Engineer: The target is the D-isomer specific 2-hydroxyacid dehydrogenase NAD-binding domain-containing protein from Secundilactobacillus paracollinoides.

Target sequence: MGHDLIGATVGIVGYGHIGQAVAKILSSFGVTVLIYNRTHYETAYGEYVDWDTLFKTADFVTLHLAAVPETTKIINAETLALMKPTASLINLARGAIVDEEALE

Starting nanobody, numbered sequentially along the chain: QVQLVEYGGGSVQAGGYLRLSCVASGSSISTYAMGWYRQAPGKERELVASITPNGRTLYADSVKGRFTISRDNAKNTVYLQMNSLKPEDTAVYYCAALRLSGGIDFYWGQGTQVTVSS

Here is the predicted structure of the unmutated complex.
Amino acid sequence: MGHDLIGATVGIVGYGHIGQAVAKILSSFGVTVLIYNRTHYETAYGEYVDWDTLFKTADFVTLHLAAVPETTKIINAETLALMKPTASLINLARGAIVDEEALE
Amino acid sequence: QVQLVEYGGGSVQAGGYLRLSCVASGSSISTYAMGWYRQAPGKERELVASITPNGRTLYADSVKGRFTISRDNAKNTVYLQMNSLKPEDTAVYYCAALRLSGGIDFYWGQGTQVTVSS
Repeated sequence: MGHDLIGATVGIVGYGHIGQAVAKILSSFGVTVLIYNRTHYETAYGEYVDWDTLFKTADFVTLHLAAVPETTKIINAETLALMKPTASLINLARGAIVDEEALE
Repeated sequence: QVQLVEYGGGSVQAGGYLRLSCVASGSSISTYAMGWYRQAPGKERELVASITPNGRTLYADSVKGRFTISRDNAKNTVYLQMNSLKPEDTAVYYCAALRLSGGIDFYWGQGTQVTVSS
């Protein structure tokens, strides 16, 4: 079943090119976007929050970090325990990668 | 695997109306939030209106009271009724589909031109 997106909170971990594109799409649909990134770029598409706040608050968390062993250690049992029982950890946008040209 | 095709664009005088439709194929839109975006020359693409699977709507401030989004899941179609059109509404209008379901499923249509003359 699809979710009612209005009122949903999505946490974005990693705010490079892909994370910014995802935030733009989600904010366009009235989704509340929370962002965690080491560098704070100027953005209209969400609010930067700390790690704990993002994981405790989000209904969905999407990860856009570099896929190296060092960064995967950051998402551990302690981090997952912060998440709401009903929250989901989700992958990169499907279909949106194909449509990146349309987003330019 | 949703493909979206927009229809109903054209030229109209200010104060007029148009009705856009977005016909989906490949999968049912019943579980997707659907939206209309527009892009004027030299500007970024912006949300105009969206509608959730259960019928809740969201509108950009610039179109509230003038535009109405609706969906007909049986026809796999989303509509945008545009009334009291202004030259500022001139843009390419795009249909979009979004679903959060184990991932982020997002698809664009190819767009239809709307031109409003003063």

Analyst: All structures and outcomes here are model predictions, unchecked by experiment.

Engineer: Is R56->G + D105->L something I'd regret ordering, binding-wise?

Analyst: Probably; predicted binding gets worse, so the starting design remains the baseline. In CDR2, R56 forms a salt bridge with target D4 and hydrogen-bonds to the backbone of target I6, while CDR3's D105 has no steady partner. Losing the arginine may be the cost, but the variant has no reliable pose to inspect.

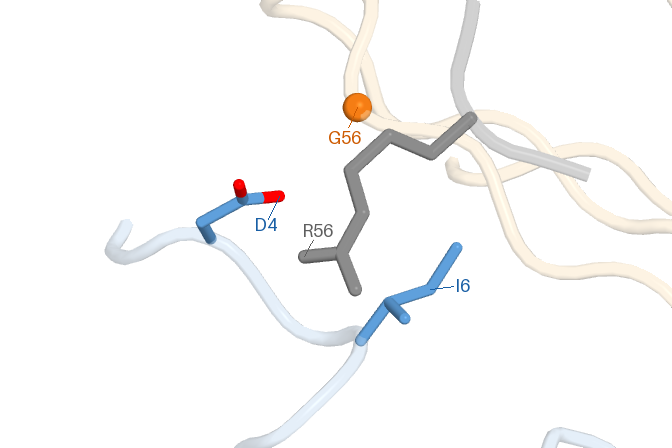
R56->G near target D4 and I6, with the old side chain gray, the new one orange and target residues blue. The close-ups each come from a single predicted structure, whose polar contacts are dashed; the discussion ignores those that don't recur across predictions.

Engineer: Quick sanity check on T52->H + P53->Q: gain, loss, or wash?

Analyst: A large predicted gain, and this becomes the baseline. In CDR2, T52 rests against target D4 and I6; histidine instead meets L5, I6 and F29 and hydrogen-bonds to F29's backbone. Residue 53 only grazes the target either way. A ring offering both packing and a polar group plausibly suits this spot, though the replacements aren't tested separately.

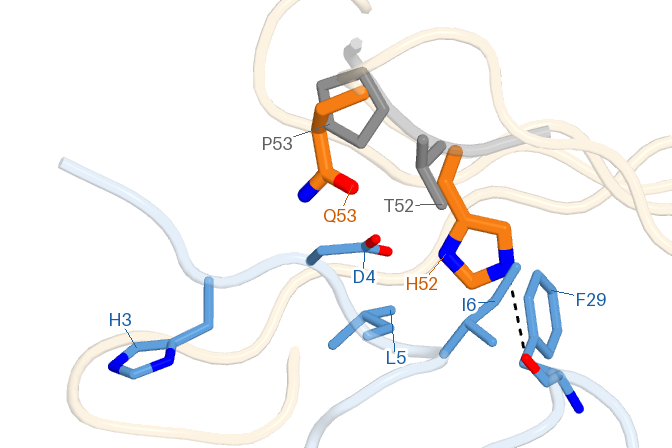
T52->H + P53->Q beside target H3, D4, L5, I6 and F29.

Engineer: What does S101->T + G102->Y do to binding?

Analyst: It's predicted to weaken binding, so the baseline stays. Both CDR3 positions merely brush the target around I90, before and after. Those faint contacts don't explain the loss.

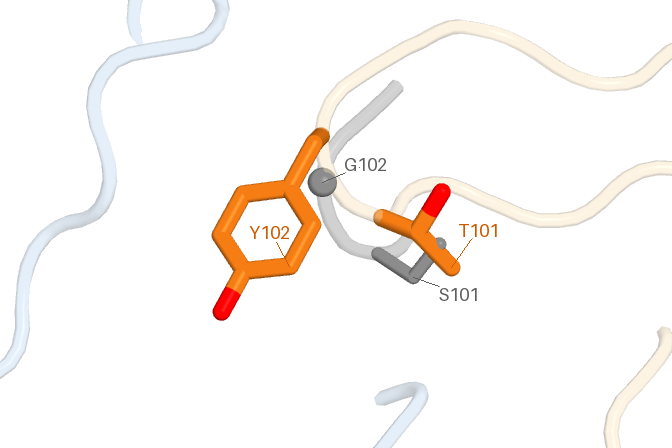
S101->T + G102->Y, with no target residue close enough to draw.

Engineer: Will L58->I + L100->Y let the binder engage the target more strongly?

Analyst: No, far less strongly in the prediction, with no dependable pose. In the baseline, CDR2's L58 lies against target I6 and F29, and CDR3's L100 against target L5, L26 and F60. That greasy patch may poorly accommodate tyrosine's bulk and hydroxyl, but the isoleucine could also contribute.

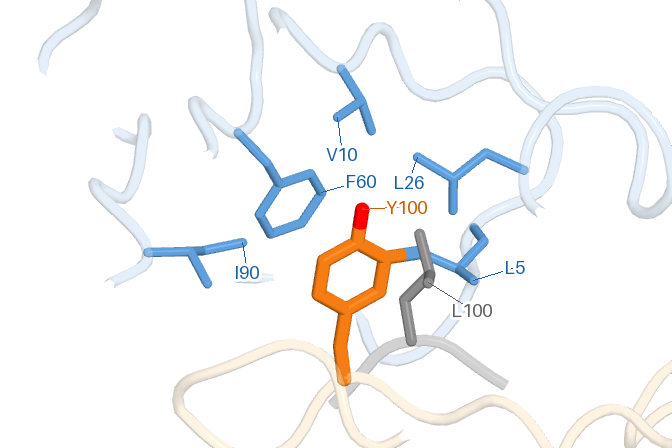
L100->Y among target L5, V10, L26, F60 and I90.

Engineer: Assess whether the G102->T + G103->A variant is likely to gain or lose affinity for the target.

Analyst: Likely to gain predicted affinity, and we carry it forward. Both CDR3 glycines only skim target I90. T102 remains peripheral, but A103 packs against target L92 and R94, and binder I104 gains a backbone hydrogen bond to target L92 and contact with A93. Replacing flexible glycines may settle the loop, despite bringing binder R99 near the similarly charged target R94.

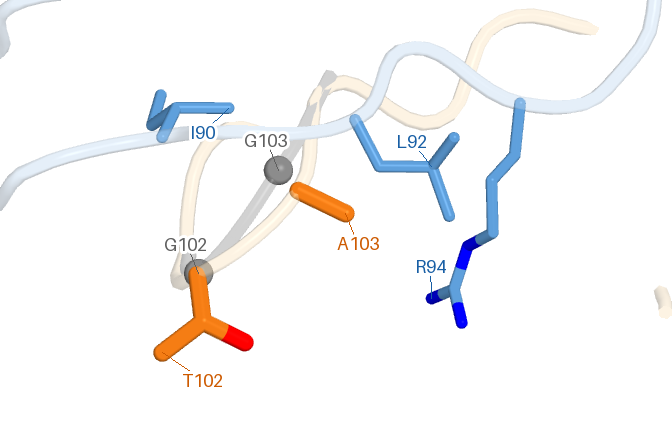
G102->T + G103->A near target I90, L92 and R94, with the old binder laid onto the new pose.

Engineer: Would I regret ordering L58->Y + I104->Y + D105->E?

Analyst: Probably; predicted binding gets much worse, and no clear pose emerges. The baseline's I104 nestles among target V22, T62, I90, A93 and I97, D105 now forms a salt bridge with target R94, and L58 touches target I6. Tyrosine may overfill the space around 104, though any of these replacements could matter.

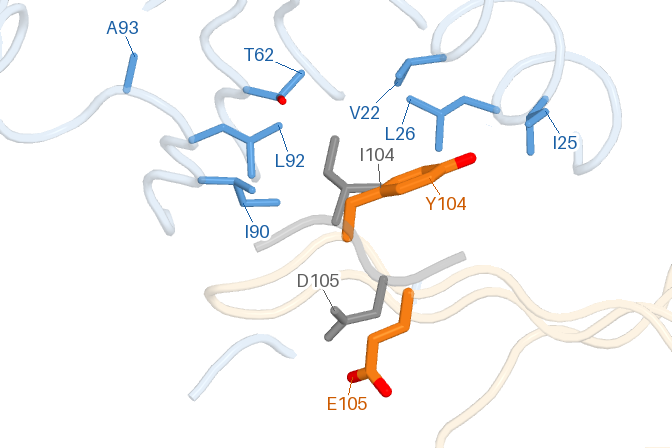
I104->Y + D105->E near target V22, T62, I90, L92 and A93.

Engineer: Gain, loss, or wash for S50->K + Q53->L + L58->V?

Analyst: A predicted loss. In CDR2, K50 keeps serine's contact with target F29 and adds a hydrogen bond to its backbone. However, L53 loses glutamine's light contacts, V58 no longer reaches target I6, and binder N54 and R56 lose their polar links to target D4. Those losses may outweigh the addition.

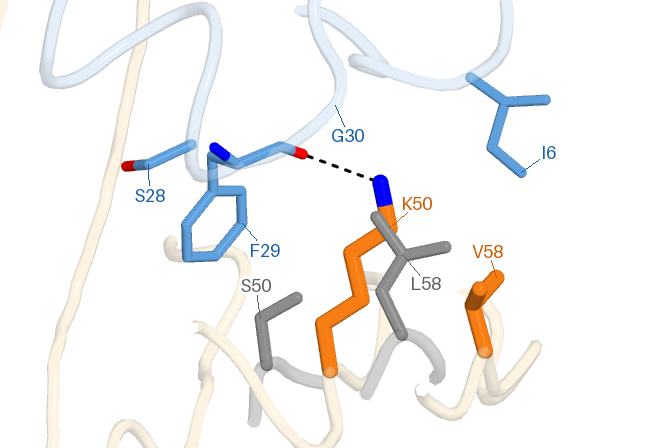
S50->K + L58->V beside target I6, S28, F29 and G30.

Engineer: How does S101->L + F106->L affect binding?

Analyst: It greatly weakens predicted binding. CDR3's F106 packs against target I25, A96 and I97, and its backbone hydrogen-bonds to those of R94 and A96. Leucine retains only I25, while position 101 stays marginal. I infer that phenylalanine's fit helps hold this stretch of backbone against the target.

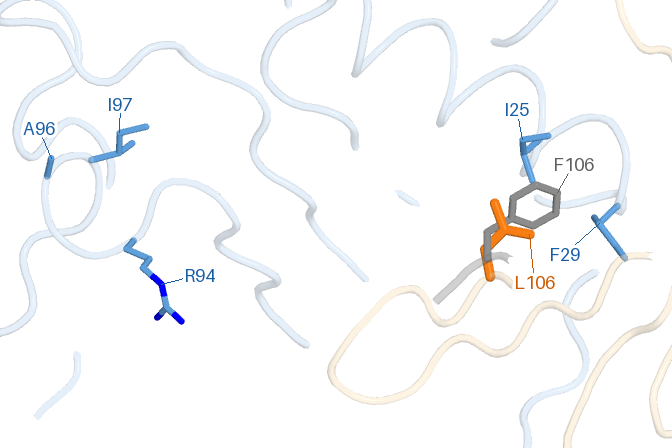
F106->L near target I25, F29, R94, A96 and I97.

Engineer: Will I104->P + F106->M give a stronger hold on the target?

Analyst: No, a far weaker one is predicted, and the pose shifts. P104 touches only target I90 and L92, M106 only target I25 and G95, and both positions lose their backbone hydrogen bonds. Proline has no backbone NH to donate and methionine has no ring, so both could disturb the pairing.

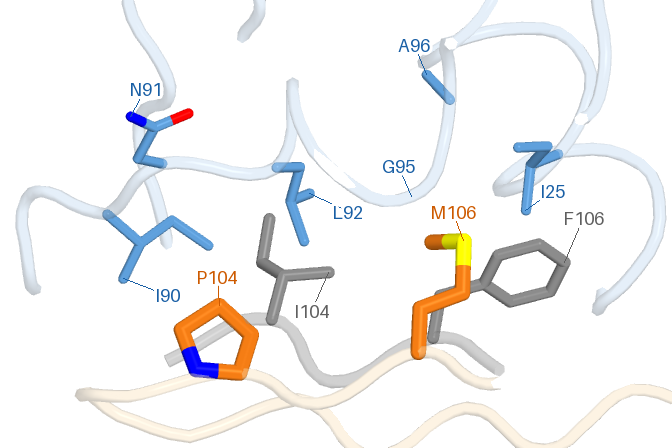
I104->P + F106->M near target I25, I90, L92 and G95, with the old binder laid onto the new pose.

Engineer: Is the N54->D + L100->F + F106->Y variant likely to gain or lose affinity?

Analyst: Likely to lose a great deal, with a different predicted pose. CDR2's N54 hydrogen-bonds to target D4; aspartate has no steady contact, perhaps because like charges repel. F100 trades target L26 for V10, T62 and I90, but Y106 loses the backbone pairing and rests on target I25 and F29. Broader contact at one position needn't improve the whole interface.

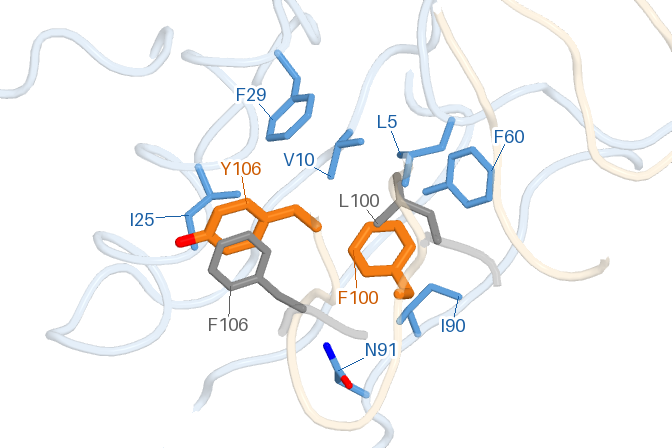
L100->F + F106->Y among target L5, V10, I25, F29, F60 and I90.

Engineer: Is L98->V + F106->E an order I'd regret?

Analyst: Probably; predicted binding falls sharply, without a trustworthy pose. In the baseline, CDR3's L98 contacts target L5, I25, L26 and F29. Valine shortens that reach, and glutamate puts a charge where F106 meets hydrophobic side chains. Either could be costly.

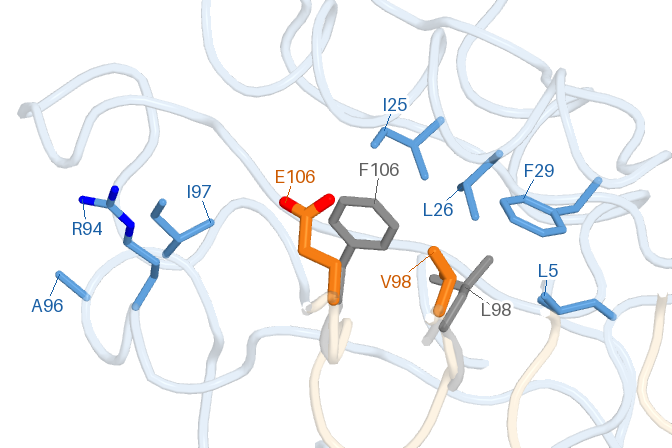
L98->V + F106->E near target L5, I25, L26, F29, A96 and I97.

Engineer: Quick check on L100->K + I104->L: gain, loss, or wash?

Analyst: A large predicted loss, and the pose is uncertain. Lysine would bring a charge into L100's patch of target L5, L26 and F60. Leucine keeps position 104 hydrophobic but changes its branching, which might spoil the fit near target V22 and I97.

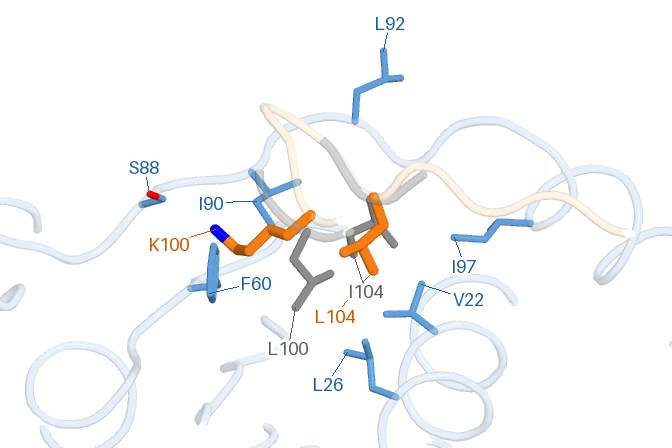
L100->K + I104->L near target V22, L26, F60, I90 and I97, with the variant laid onto the earlier pose.

Engineer: What does G35->Y + L98->I + T102->R do to binding?

Analyst: It's expected to weaken binding severely, and no convincing pose appears. CDR1's G35 just brushes target F29, which L98 also contacts, so tyrosine might crowd that spot while isoleucine reshapes it. T102 only skims target L89, I90 and N91, leaving arginine's role unclear.

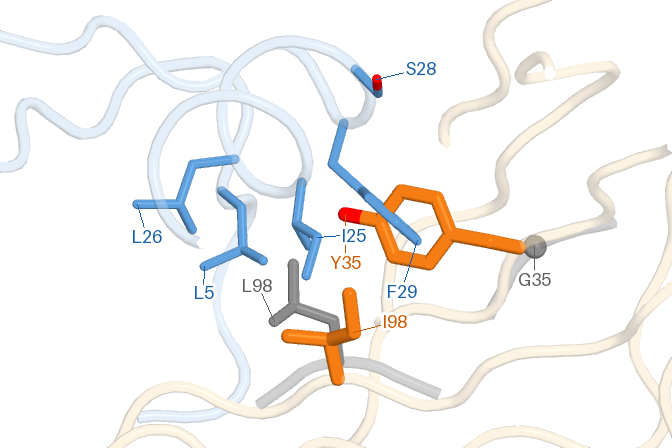
G35->Y + L98->I near target L5, I25, L26 and F29, with the variant laid onto the earlier pose.

Engineer: Will H52->T + N54->G + T102->G let the binder engage more strongly?

Analyst: No, less strongly in the prediction. T52 hydrogen-bonds to target D4 but gives up histidine's contacts with L5 and F29. G54 only grazes target D4, its former hydrogen-bond partner, and position 102 stays peripheral. This fits the idea that 52 benefits from a ring, without isolating it.

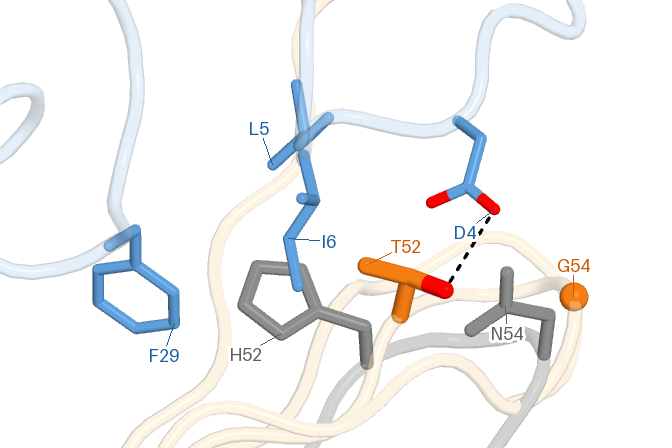
H52->T + N54->G beside target D4, L5, I6 and F29.

Engineer: Assess whether S50->P + H52->Y + N54->G is likely to gain or lose affinity.

Analyst: Likely to gain predicted affinity, making it the new baseline. P50 still touches target F29, and Y52 preserves histidine's packing and hydrogen bond. G54 now bonds to target D4 through its backbone, and binder Q53 gains a bond to target H3's backbone, although binder L58 leaves target I6. The loop may simply seat better; glycine 54 also appears in the previous trial, so its effect may depend on its neighbours.

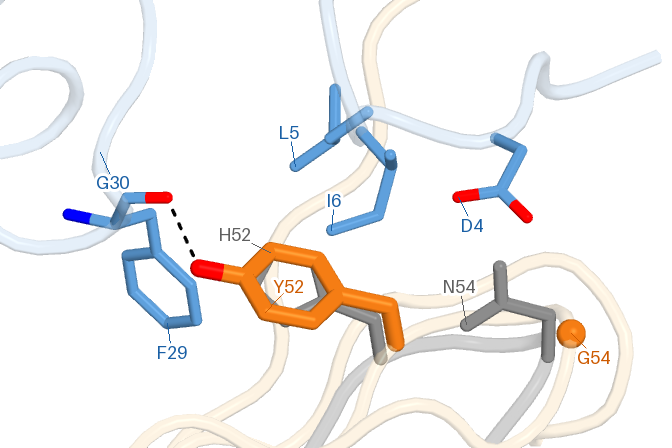
H52->Y + N54->G beside target D4, L5, I6, F29 and G30.

Engineer: Would I regret ordering Y52->F + I104->L + F106->H?

Analyst: Probably; predicted binding gets far worse, with no reliable pose. Phenylalanine lacks the hydroxyl that presumably bonds Y52 to target F29's backbone. Leucine alters the shape at 104, and histidine is smaller and more polar than the ring lying against target I25, A96 and I97. Their effects can't be separated.

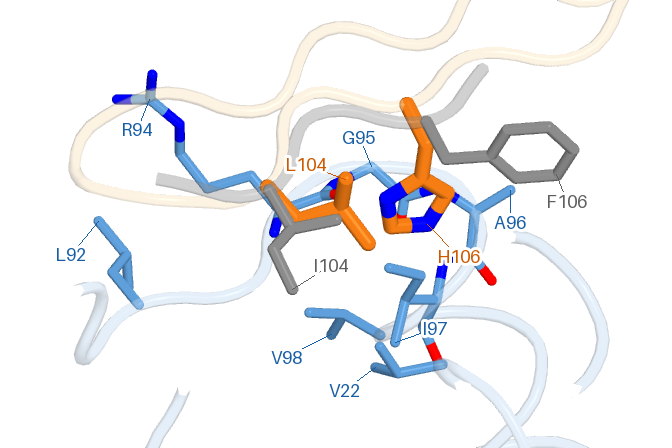
I104->L + F106->H near target V22, L92, R94, A96 and I97, with the variant laid onto the earlier pose.

Engineer: Which design comes out best overall?

Analyst: The one carrying S50->P + T52->Y + P53->Q + N54->G + G102->T + G103->A. It's predicted to bind far better than the start, with moderate confidence in the interface.

Final sequence: QVQLVEYGGGSVQAGGYLRLSCVASGSSISTYAMGWYRQAPGKERELVAPIYQGGRTLYADSVKGRFTISRDNAKNTVYLQMNSLKPEDTAVYYCAALRLSTAIDFYWGQGTQVTVSS

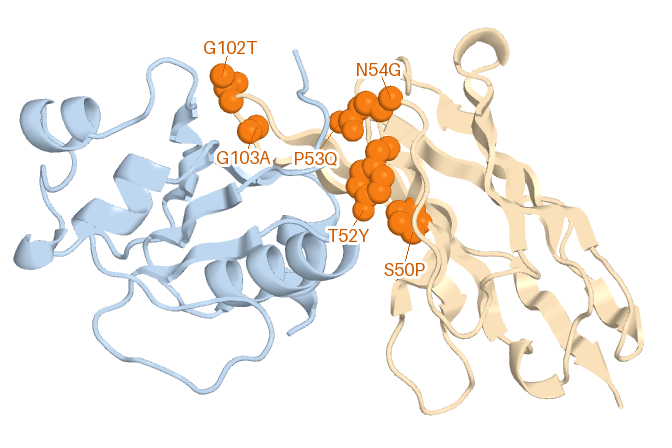
The final complex, with the target pale blue, the binder pale orange and side chains that differ from the start as orange spheres.

Engineer: So what does this target want from a binder?

Analyst: The predictions favor closely fitted hydrophobic side chains in CDR3: L98 against target L5, I25 and F29; L100 against L5, L26 and F60; I104 among V22, I90 and I97; and F106 against I25, A96 and I97. Small binder residues T102 and A103 accompany backbone pairing of 104 and 106 with target L92, R94 and A96, while binder D105 complements R94's charge.

In CDR2, they favor a hydrogen-bonding ring at 52, tyrosine or histidine, covering target L5, I6 and F29, with neighbouring residues bonding to target H3 and D4.

They argue against charges in the hydrophobic patches, an acid facing target D4, and even conservative replacements at binder 98, 100, 104 or 106. Every variant altering those positions fares far worse, although each carries other changes too.